The starting design was a 63-residue minibinder that lay with its first helix along a thiamine diphosphokinase from Eubacteriales, steadied by a loop near its C-terminus. All structures and outcomes here came from computation, and binding was never measured.

Target sequence: MLGKVLLITGGKVNMDFAEEYTASQEYDTVVCADSGLNTAYRLGMPVHYFMGDFDSVSPEILEAYREGKVEGSEHCEWVRYPKEKDYVDTQLVLEWILEKGADEITFLGATGGRLDHFLANINILMLALKQKVPAYIVDSRNRIRLTDSTLSIERQDMYGKYLSLLPLTSTVTGVTLRGLKYLIEDYTLEVGIARAISNEMDETSDKAEILLRTGVLIVVESKD

Starting binder: SERLVRRYYFRLWIARVALRKAGRDPDEFQKKKASLFLVNGRWYLYFDGRYYRVEKGRLYLVD

The predicted pose of the binder on its target:
């Protein structure tokens, strides 16, 4: 039972953003994959689980966490791979977290590199959705989640100015928007159409609501 | 419990970030007795003779 999980993966991370964002959150468990441990070290952040190739992290950083030089990391566990690979697969780490049990998962370092890795990271969020575990990919401009049911976001909790919806499934039916500038009612979103991009919360509303009947949406909150 | 220990140290890290943003040395916790504690679901810091409410990486002086 890991509680609220922060997962730091190996993509490039804006350090000022990462510090500010994670310090505003209340995580219970920090998991690092591969070079994500370097990111945690630069933040001075405690780490509880590490899954990765030791070659992706400097010996000094590995030793700092093993020796408890970062306060609160004295019990850092080194989780072994189930398969032989040169690098940690983000899906393997996510599956491990879900097997342990989590209340919520936030990914850092999932967007700062190759786009095929980024697209795969969005796709594997389905693993968390299927187990009804809230999961977010976050970077300095974006917060991304999946939903298959009604989603409500309070104004004070909006990540950024813009809200965009993309279908993950071939169709998403019954899409209805409330509290936003551009409204849709009982609409079918289909893959291949960019209809519901860059919406904004209506100036008089205190929350945005997204309703759907069938399918899965990619929900992106973004800012410049 | 192990979960409670993890929660404590992550929040201690939050308090260090907040001190740095306020222009203080975050390592002052080790030099000047500091304690984190939970009251009615809110985290408080006792540090350098004063009480602070800890919210979203910031310290707010309690009276």
């Amino acid at each position: 039972m890991l509680g609220k999980v922060l997962l730091i993966t190996g993509g490039k991370v804006n350090m000022d953003f990462a510090e500010e964002y994670t310090a505003s959150q209340e995580y219970d468990t920090v998991v690092c994959a591969d070079s994500g441990l370097n990111t945690a070290y630069r933040l001075g952040m405690p780490v509880h689980y590490f899954m990765g190739d030791f070659d992706s992290v400097s010996p000094e950083i590995l030793e700092a966490y093993r020796e408890g030089k970062v306060e609160g990391s004295e019990h850092c566990e080194w989780v072994r791979y189930p398969k032989e690979k040169d690098y940690v697969d983000t899906q393997l780490v996510l599956e491990w977290i879900l097997e342990k049990g989590a209340d919520e998962i936030t990914f850092l370092g999932a967007t700062g590199g190759r786009l095929d890795h980024f697209l795969a990271n969005i796709n594997i969020l389905m693993l968390a959705l299927k187990q009804k575990v809230p999961a977010y990919i976050v970077d300095s401009r974006n917060r991304i989640r999946l939903t298959d049911s009604t989603l409500s976001i309070e104004r004070q909790d909006m990540y950024g100015k813009y809200l965009s919806l993309l279908p993950l499934t071939s169709t998403v039916t019954g899409v209805t928007l409330r509290g936003l500038k551009y409204l849709i009612e009982d609409y079918t979103l289909e893959v291949g159409i960019a209809r519901a991009i860059s919406n904004e919360m209506d100036e008089t509303s205190d929350k945005a609501e997204i309703l759907l009947r069938t399918g899965v949406l990619i929900v992106v909150e973004s800012k410049d | 419990s192990e979960r409670l220990v993890r929660r404590y140290y992550f929040r201690l890290w939050i308090a260090r970030v907040a001190l740095r943003k306020a222009g203080r040395d975050p390592d002052e916790f080790q030099k000047k007795k500091a304690s984190l504690f939970l009251v009615n679901g809110r985290w408080y810091l006792y540090f350098d003779g004063r009480y602070y409410r800890v919210e979203k990486g910031r310290l707010y002086l309690v009276d």

At the middle of the helix, binder F10 rested on target Y27, V30 and M45. Binder W13 lay against target T22, A23, M45 and P46 and hydrogen-bonded to the backbone of target L43. Around this largely nonpolar center, binder arginines paired with the target's acidic E19, E26, D28, E71 and D103. In the loop, binder K56 touched target S24, and G57 made a backbone hydrogen bond with target A23.

The first mutant combined W13Y and R16H, and the predicted effect was strongly negative. The binder no longer had a reliable placement. Tyrosine is smaller than the tryptophan that spanned the center, and a short, mostly neutral histidine is a poor substitute in the salt bridge to target E71. Either swap could have contributed.

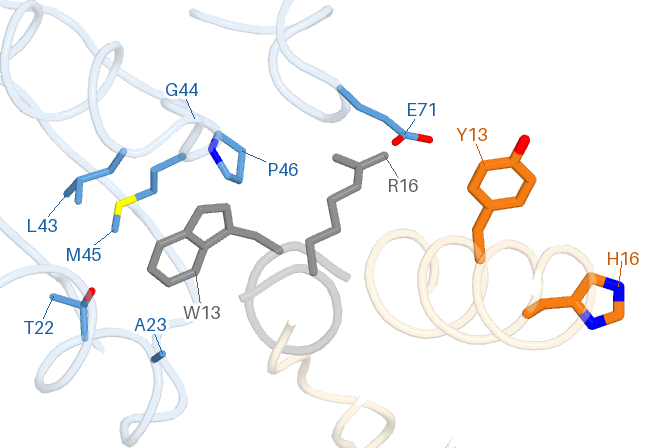
W13Y and R16H overlaid on the earlier pose near target M45, P46 and E71, with old side chains gray, new ones orange and target residues blue. The close-ups each come from a single predicted structure, whose polar contacts are dashed; the discussion ignores those that don't recur across predictions.

I14W with G57N was heavily disfavored by the calculation, which found no convincing arrangement of the complex. Both original residues had met target A23, one by its side chain and one by its backbone. Enlarging them may have crowded this close approach.

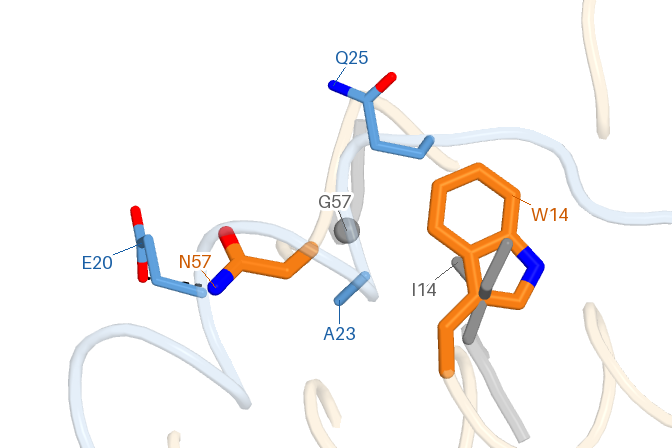
I14W and G57N near target E20, A23 and Q25.

R7Q with R16V was predicted to be harmless, though no improvement, so the starting design remained the incumbent, the best so far. Glutamine traded the salt bridge with target D28 for a hydrogen bond, while valine gave up target E71. Binder K56 moved from target S24 to the backbone of E26. Neither salt bridge appeared essential, which cast suspicion on W13Y in the first mutant.

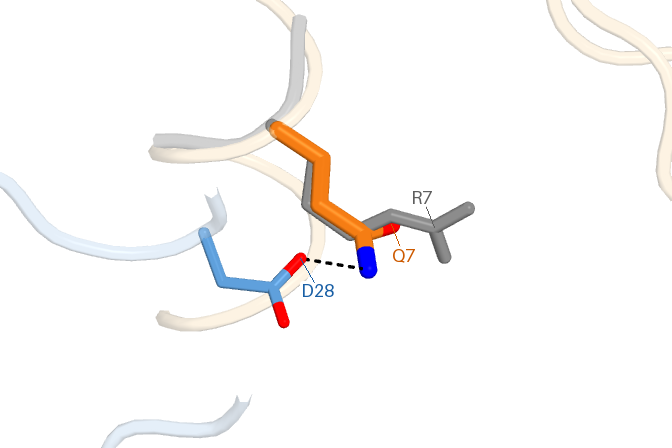
R7Q beside target D28.

R24Y ranked better and became the incumbent. Neither side chain at this binder loop position held a lasting contact with the target, and binder R3 even lost its salt bridge to target D28. The contacts did not explain the gain.

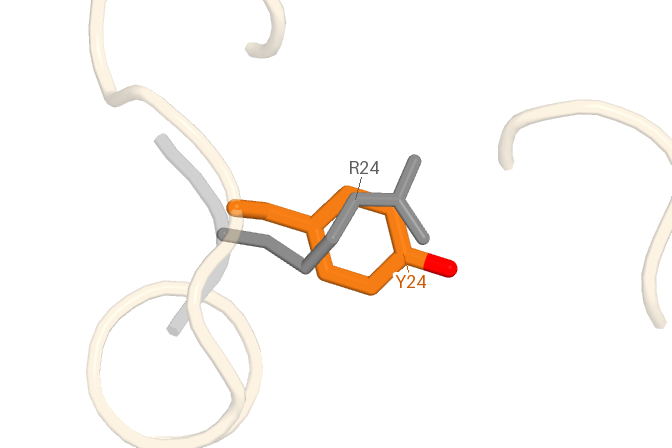
R24Y, with no target residue near enough to draw.

W13F and I14Y together were expected to hurt badly, and the binding mode became uncertain. Phenylalanine lacks the ring NH that tryptophan can offer to the backbone of target L43, and tyrosine brought a large ring to the spot facing target A23. Their effects could not be separated.

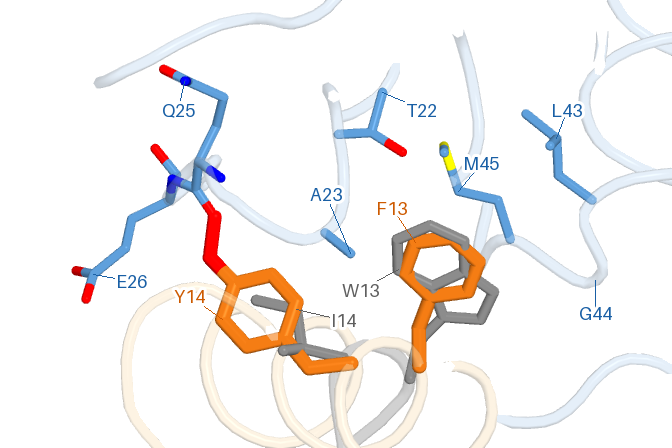
W13F and I14Y near target T22, A23, L43 and M45.

For Y9A with K21R, the predicted effect was positive, and both swaps were carried forward. Tyrosine had lain on target E71 and G72, whereas alanine sat against P46 and G72. Lysine had only grazed target E19 and E20, but arginine formed salt bridges with both. Binder R58 also paired with target E20, R3 regained target D28, and R6 reached the backbone of target M1. A closer fit and better charge pairing were both plausible causes.

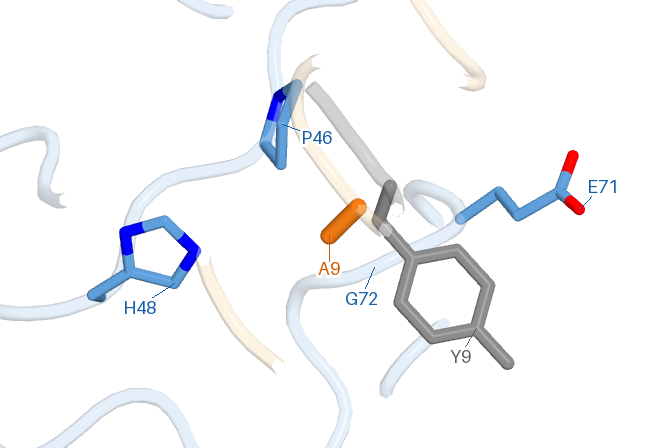
Y9A among target P46, H48, E71 and G72.

R7N ranked level with the incumbent and was not kept. Asparagine replaced the salt bridge with hydrogen bonds to target D28 and the backbone of Y27. As with glutamine, a neutral polar group seemed sufficient here.

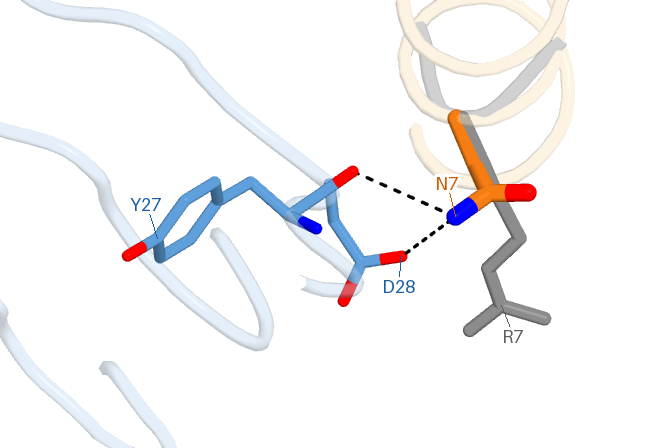
R7N beside target Y27 and D28.

The pair W13R and R21K was predicted to be very harmful, leaving no dependable pose. Lysine at binder position 21 had been compatible with docking in earlier designs. The likelier cause was therefore the exchange of a broad aromatic ring for a charged chain over target M45 and P46.

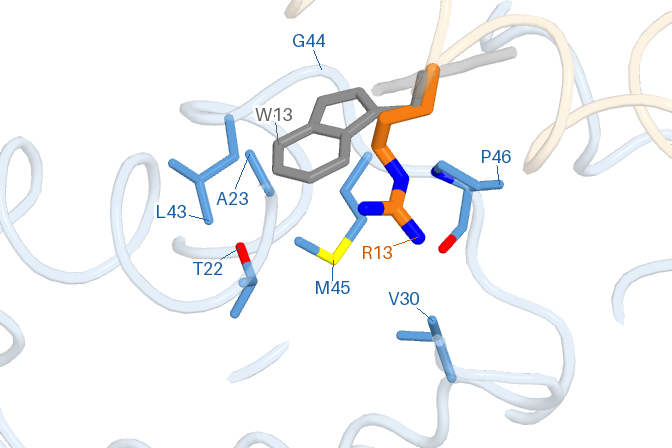
W13R overlaid on the earlier pose, near target A23, M45 and P46.

A9R with R20Y ranked worse. The new arginine kept target G72 and gained a salt bridge to E74 but lost alanine's contact with P46. Tyrosine gave up the salt bridge to target E19 and found no other partner. The new ion pair apparently did not make up for these losses.

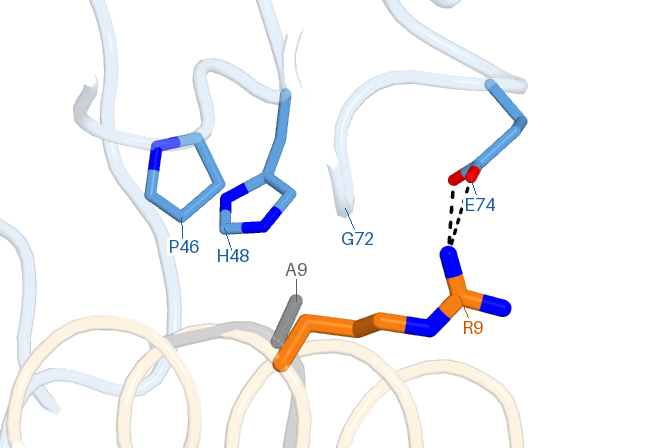
A9R near target P46, H48, G72 and E74.

W13F with K56M was disfavored by the calculation, although the binder stayed docked. Phenylalanine still covered target T22, M45 and P46 and touched L43 and G44, but it lost E19, A23 and the backbone hydrogen bond. Methionine rested on target S24 as lysine had, so the smaller ring was the more likely cost. Because W13F could dock here, I14Y may have contributed to the earlier loss of the pose.

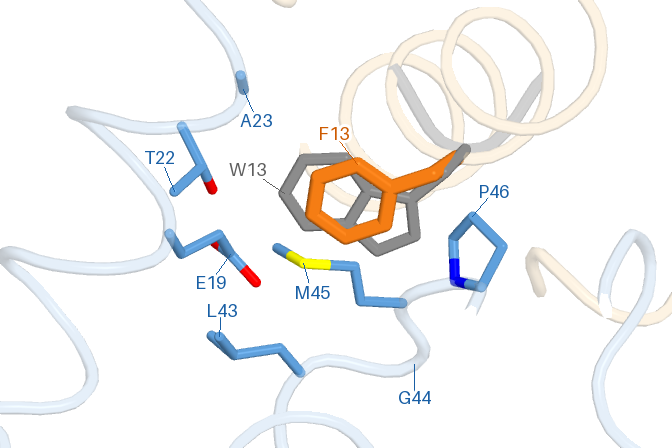
W13F among target T22, A23, L43, M45 and P46.

R3P combined with R21M ranked far worse, with no settled position on the target. The swaps removed salt bridges at both ends of the helix, to target D28 and D103 at one end and E19 and E20 at the other. Proline may also have disturbed the first turn.

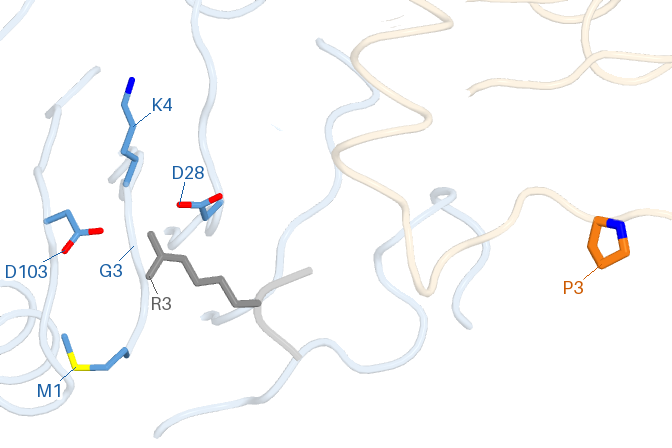
R3P overlaid on the earlier pose, near target M1, D28 and D103.

For R7S with W13R, the predicted effect was sharply negative, and the complex was again poorly defined. Serine could not keep the salt bridge to target D28, but other neutral residues had been tolerated there. This again pointed toward the loss of tryptophan from the central patch.

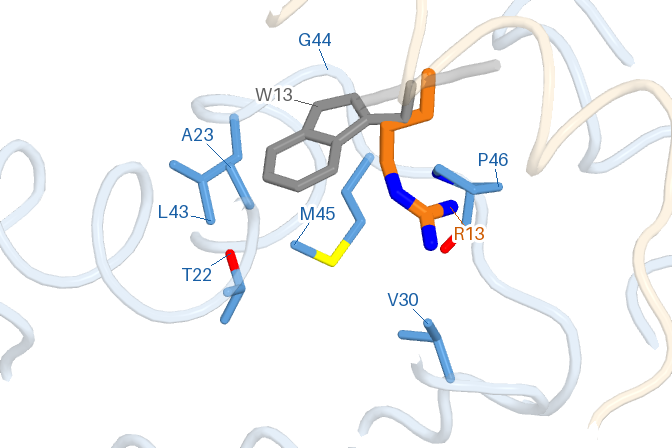
W13R overlaid on the earlier pose, near target T22, L43 and M45.

A9I made no real difference in the calculation, and alanine stayed. Isoleucine touched the same target residues, P46 and G72. There was evidently room for a branched side chain, but it reached no new partner.

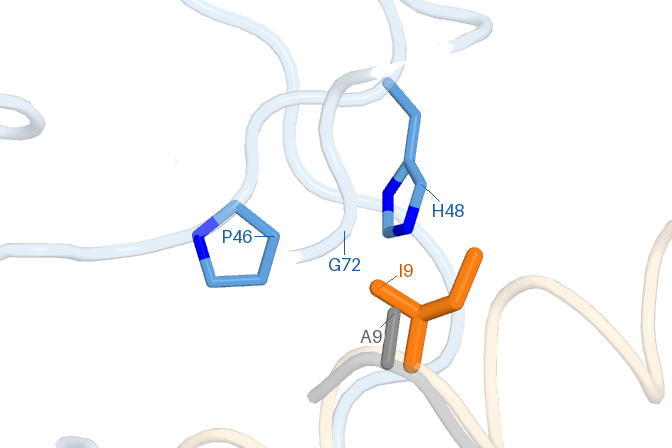
A9I beside target P46, H48 and G72.

W13K with G57W was expected to hurt severely, and no trustworthy pose emerged. Lysine put a charge where the ring had covered target M45 and P46. Tryptophan added bulk where glycine had brought the loop up to target A23. Either might have been enough.

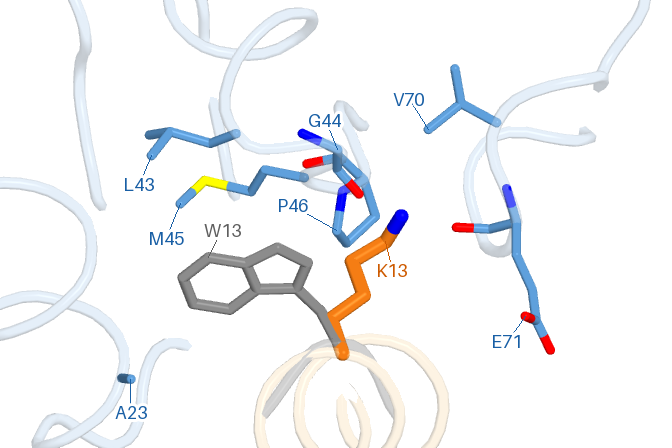
W13K overlaid on the earlier pose, near target L43, M45 and P46.

L12P alone was predicted to be highly harmful, and the binder lost its defined placement. Leucine had touched only target E71, but it sat mid-helix, next to binder W13. Proline lacks the backbone NH needed for helical hydrogen bonding, so it probably distorted the helix that carried the interface.

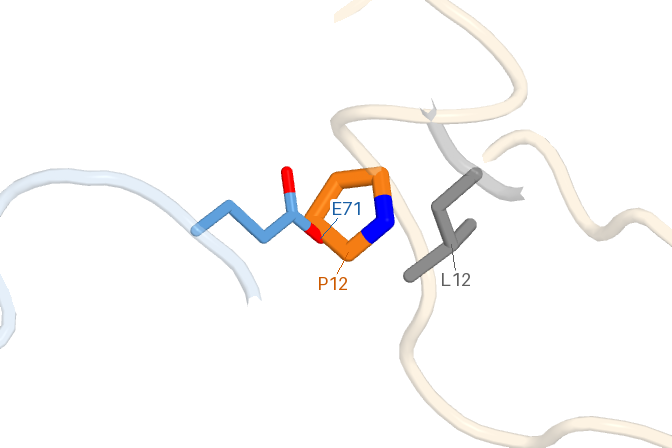
L12P overlaid on the earlier pose, beside target E71.

A9T with K56R was predicted to be neutral, and the incumbent stood. Threonine kept target G72 and exchanged the contact with P46 for a hydrogen bond to H48, perhaps an even trade. Arginine leaned on target S24 just as lysine had.

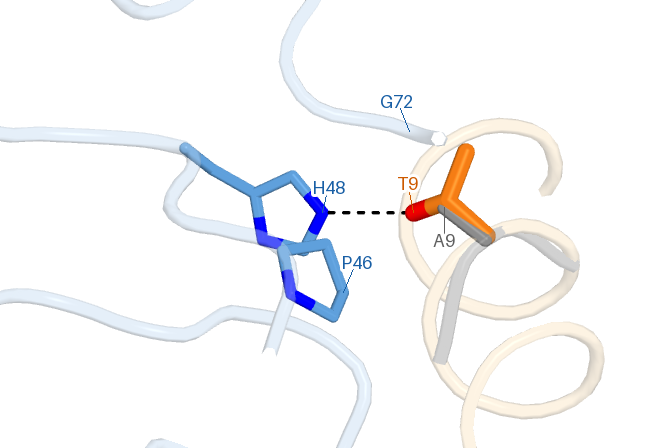
A9T near target P46, H48 and G72.

R11E with I14V was favored by the calculation, and both swaps were kept. Glutamate gave up the salt bridge to target E26 and hardly met that residue, but binder R7 took over the pairing while still holding target D28. Valine preserved the contact with target A23 using less bulk. Binder R6 gained a backbone hydrogen bond with target H48, while F10 lost target T22 and V30. The benefit may have come from this rearrangement, and neither swap could be credited alone.

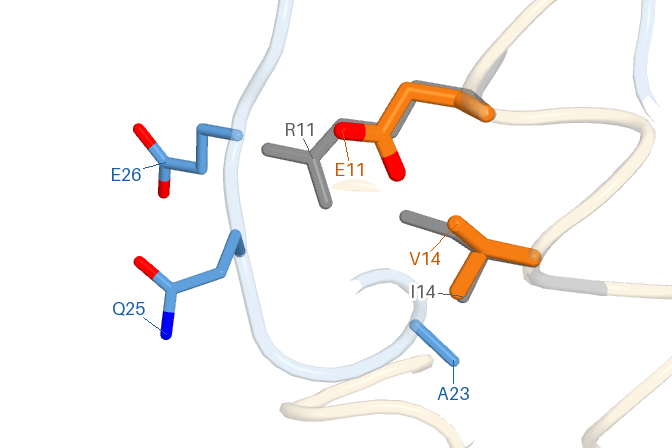
R11E and I14V near target A23, Q25 and E26.

That mutant was the best design overall. Carrying Y9A, R11E, I14V, K21R and R24Y, it ranked far better than the start and had a confidently predicted interface.

Final binder: SERLVRRYAFELWVARVALRRAGYDPDEFQKKKASLFLVNGRWYLYFDGRYYRVEKGRLYLVD

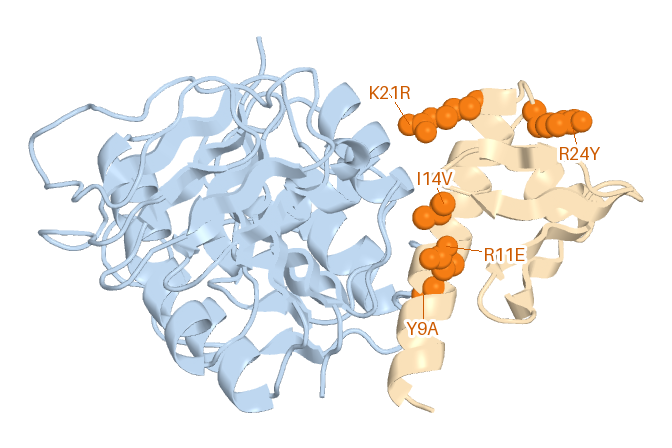
The final complex, with the target pale blue, the binder pale orange and side chains that differ from the start as orange spheres.

For this target, the predictions favored an unbroken helix with tryptophan at binder position 13, covering target T22, A23, M45 and P46 and hydrogen-bonding to the backbone of L43. Every mutant that replaced it ranked lower, although each carried a second swap. Binder F10 and V17 completed the nonpolar center but were never varied. Compact residues suited the close approaches: alanine, isoleucine or threonine at binder position 9, and valine at 14 and glycine at 57, both facing target A23.

Around that center, the preferred design placed arginines against the acidic rim, with binder R3 at target D103 and binder R20, R21 and R58 at target E19 and E20. Not every charge was needed, since position 7 accepted neutral amides, 16 accepted valine and 11 accepted glutamate. The calculations argued against proline in the helix, and the paired swaps suggested avoiding smaller or charged residues at 13, added bulk facing target A23, and the removal of salt bridges to target E19 and E20.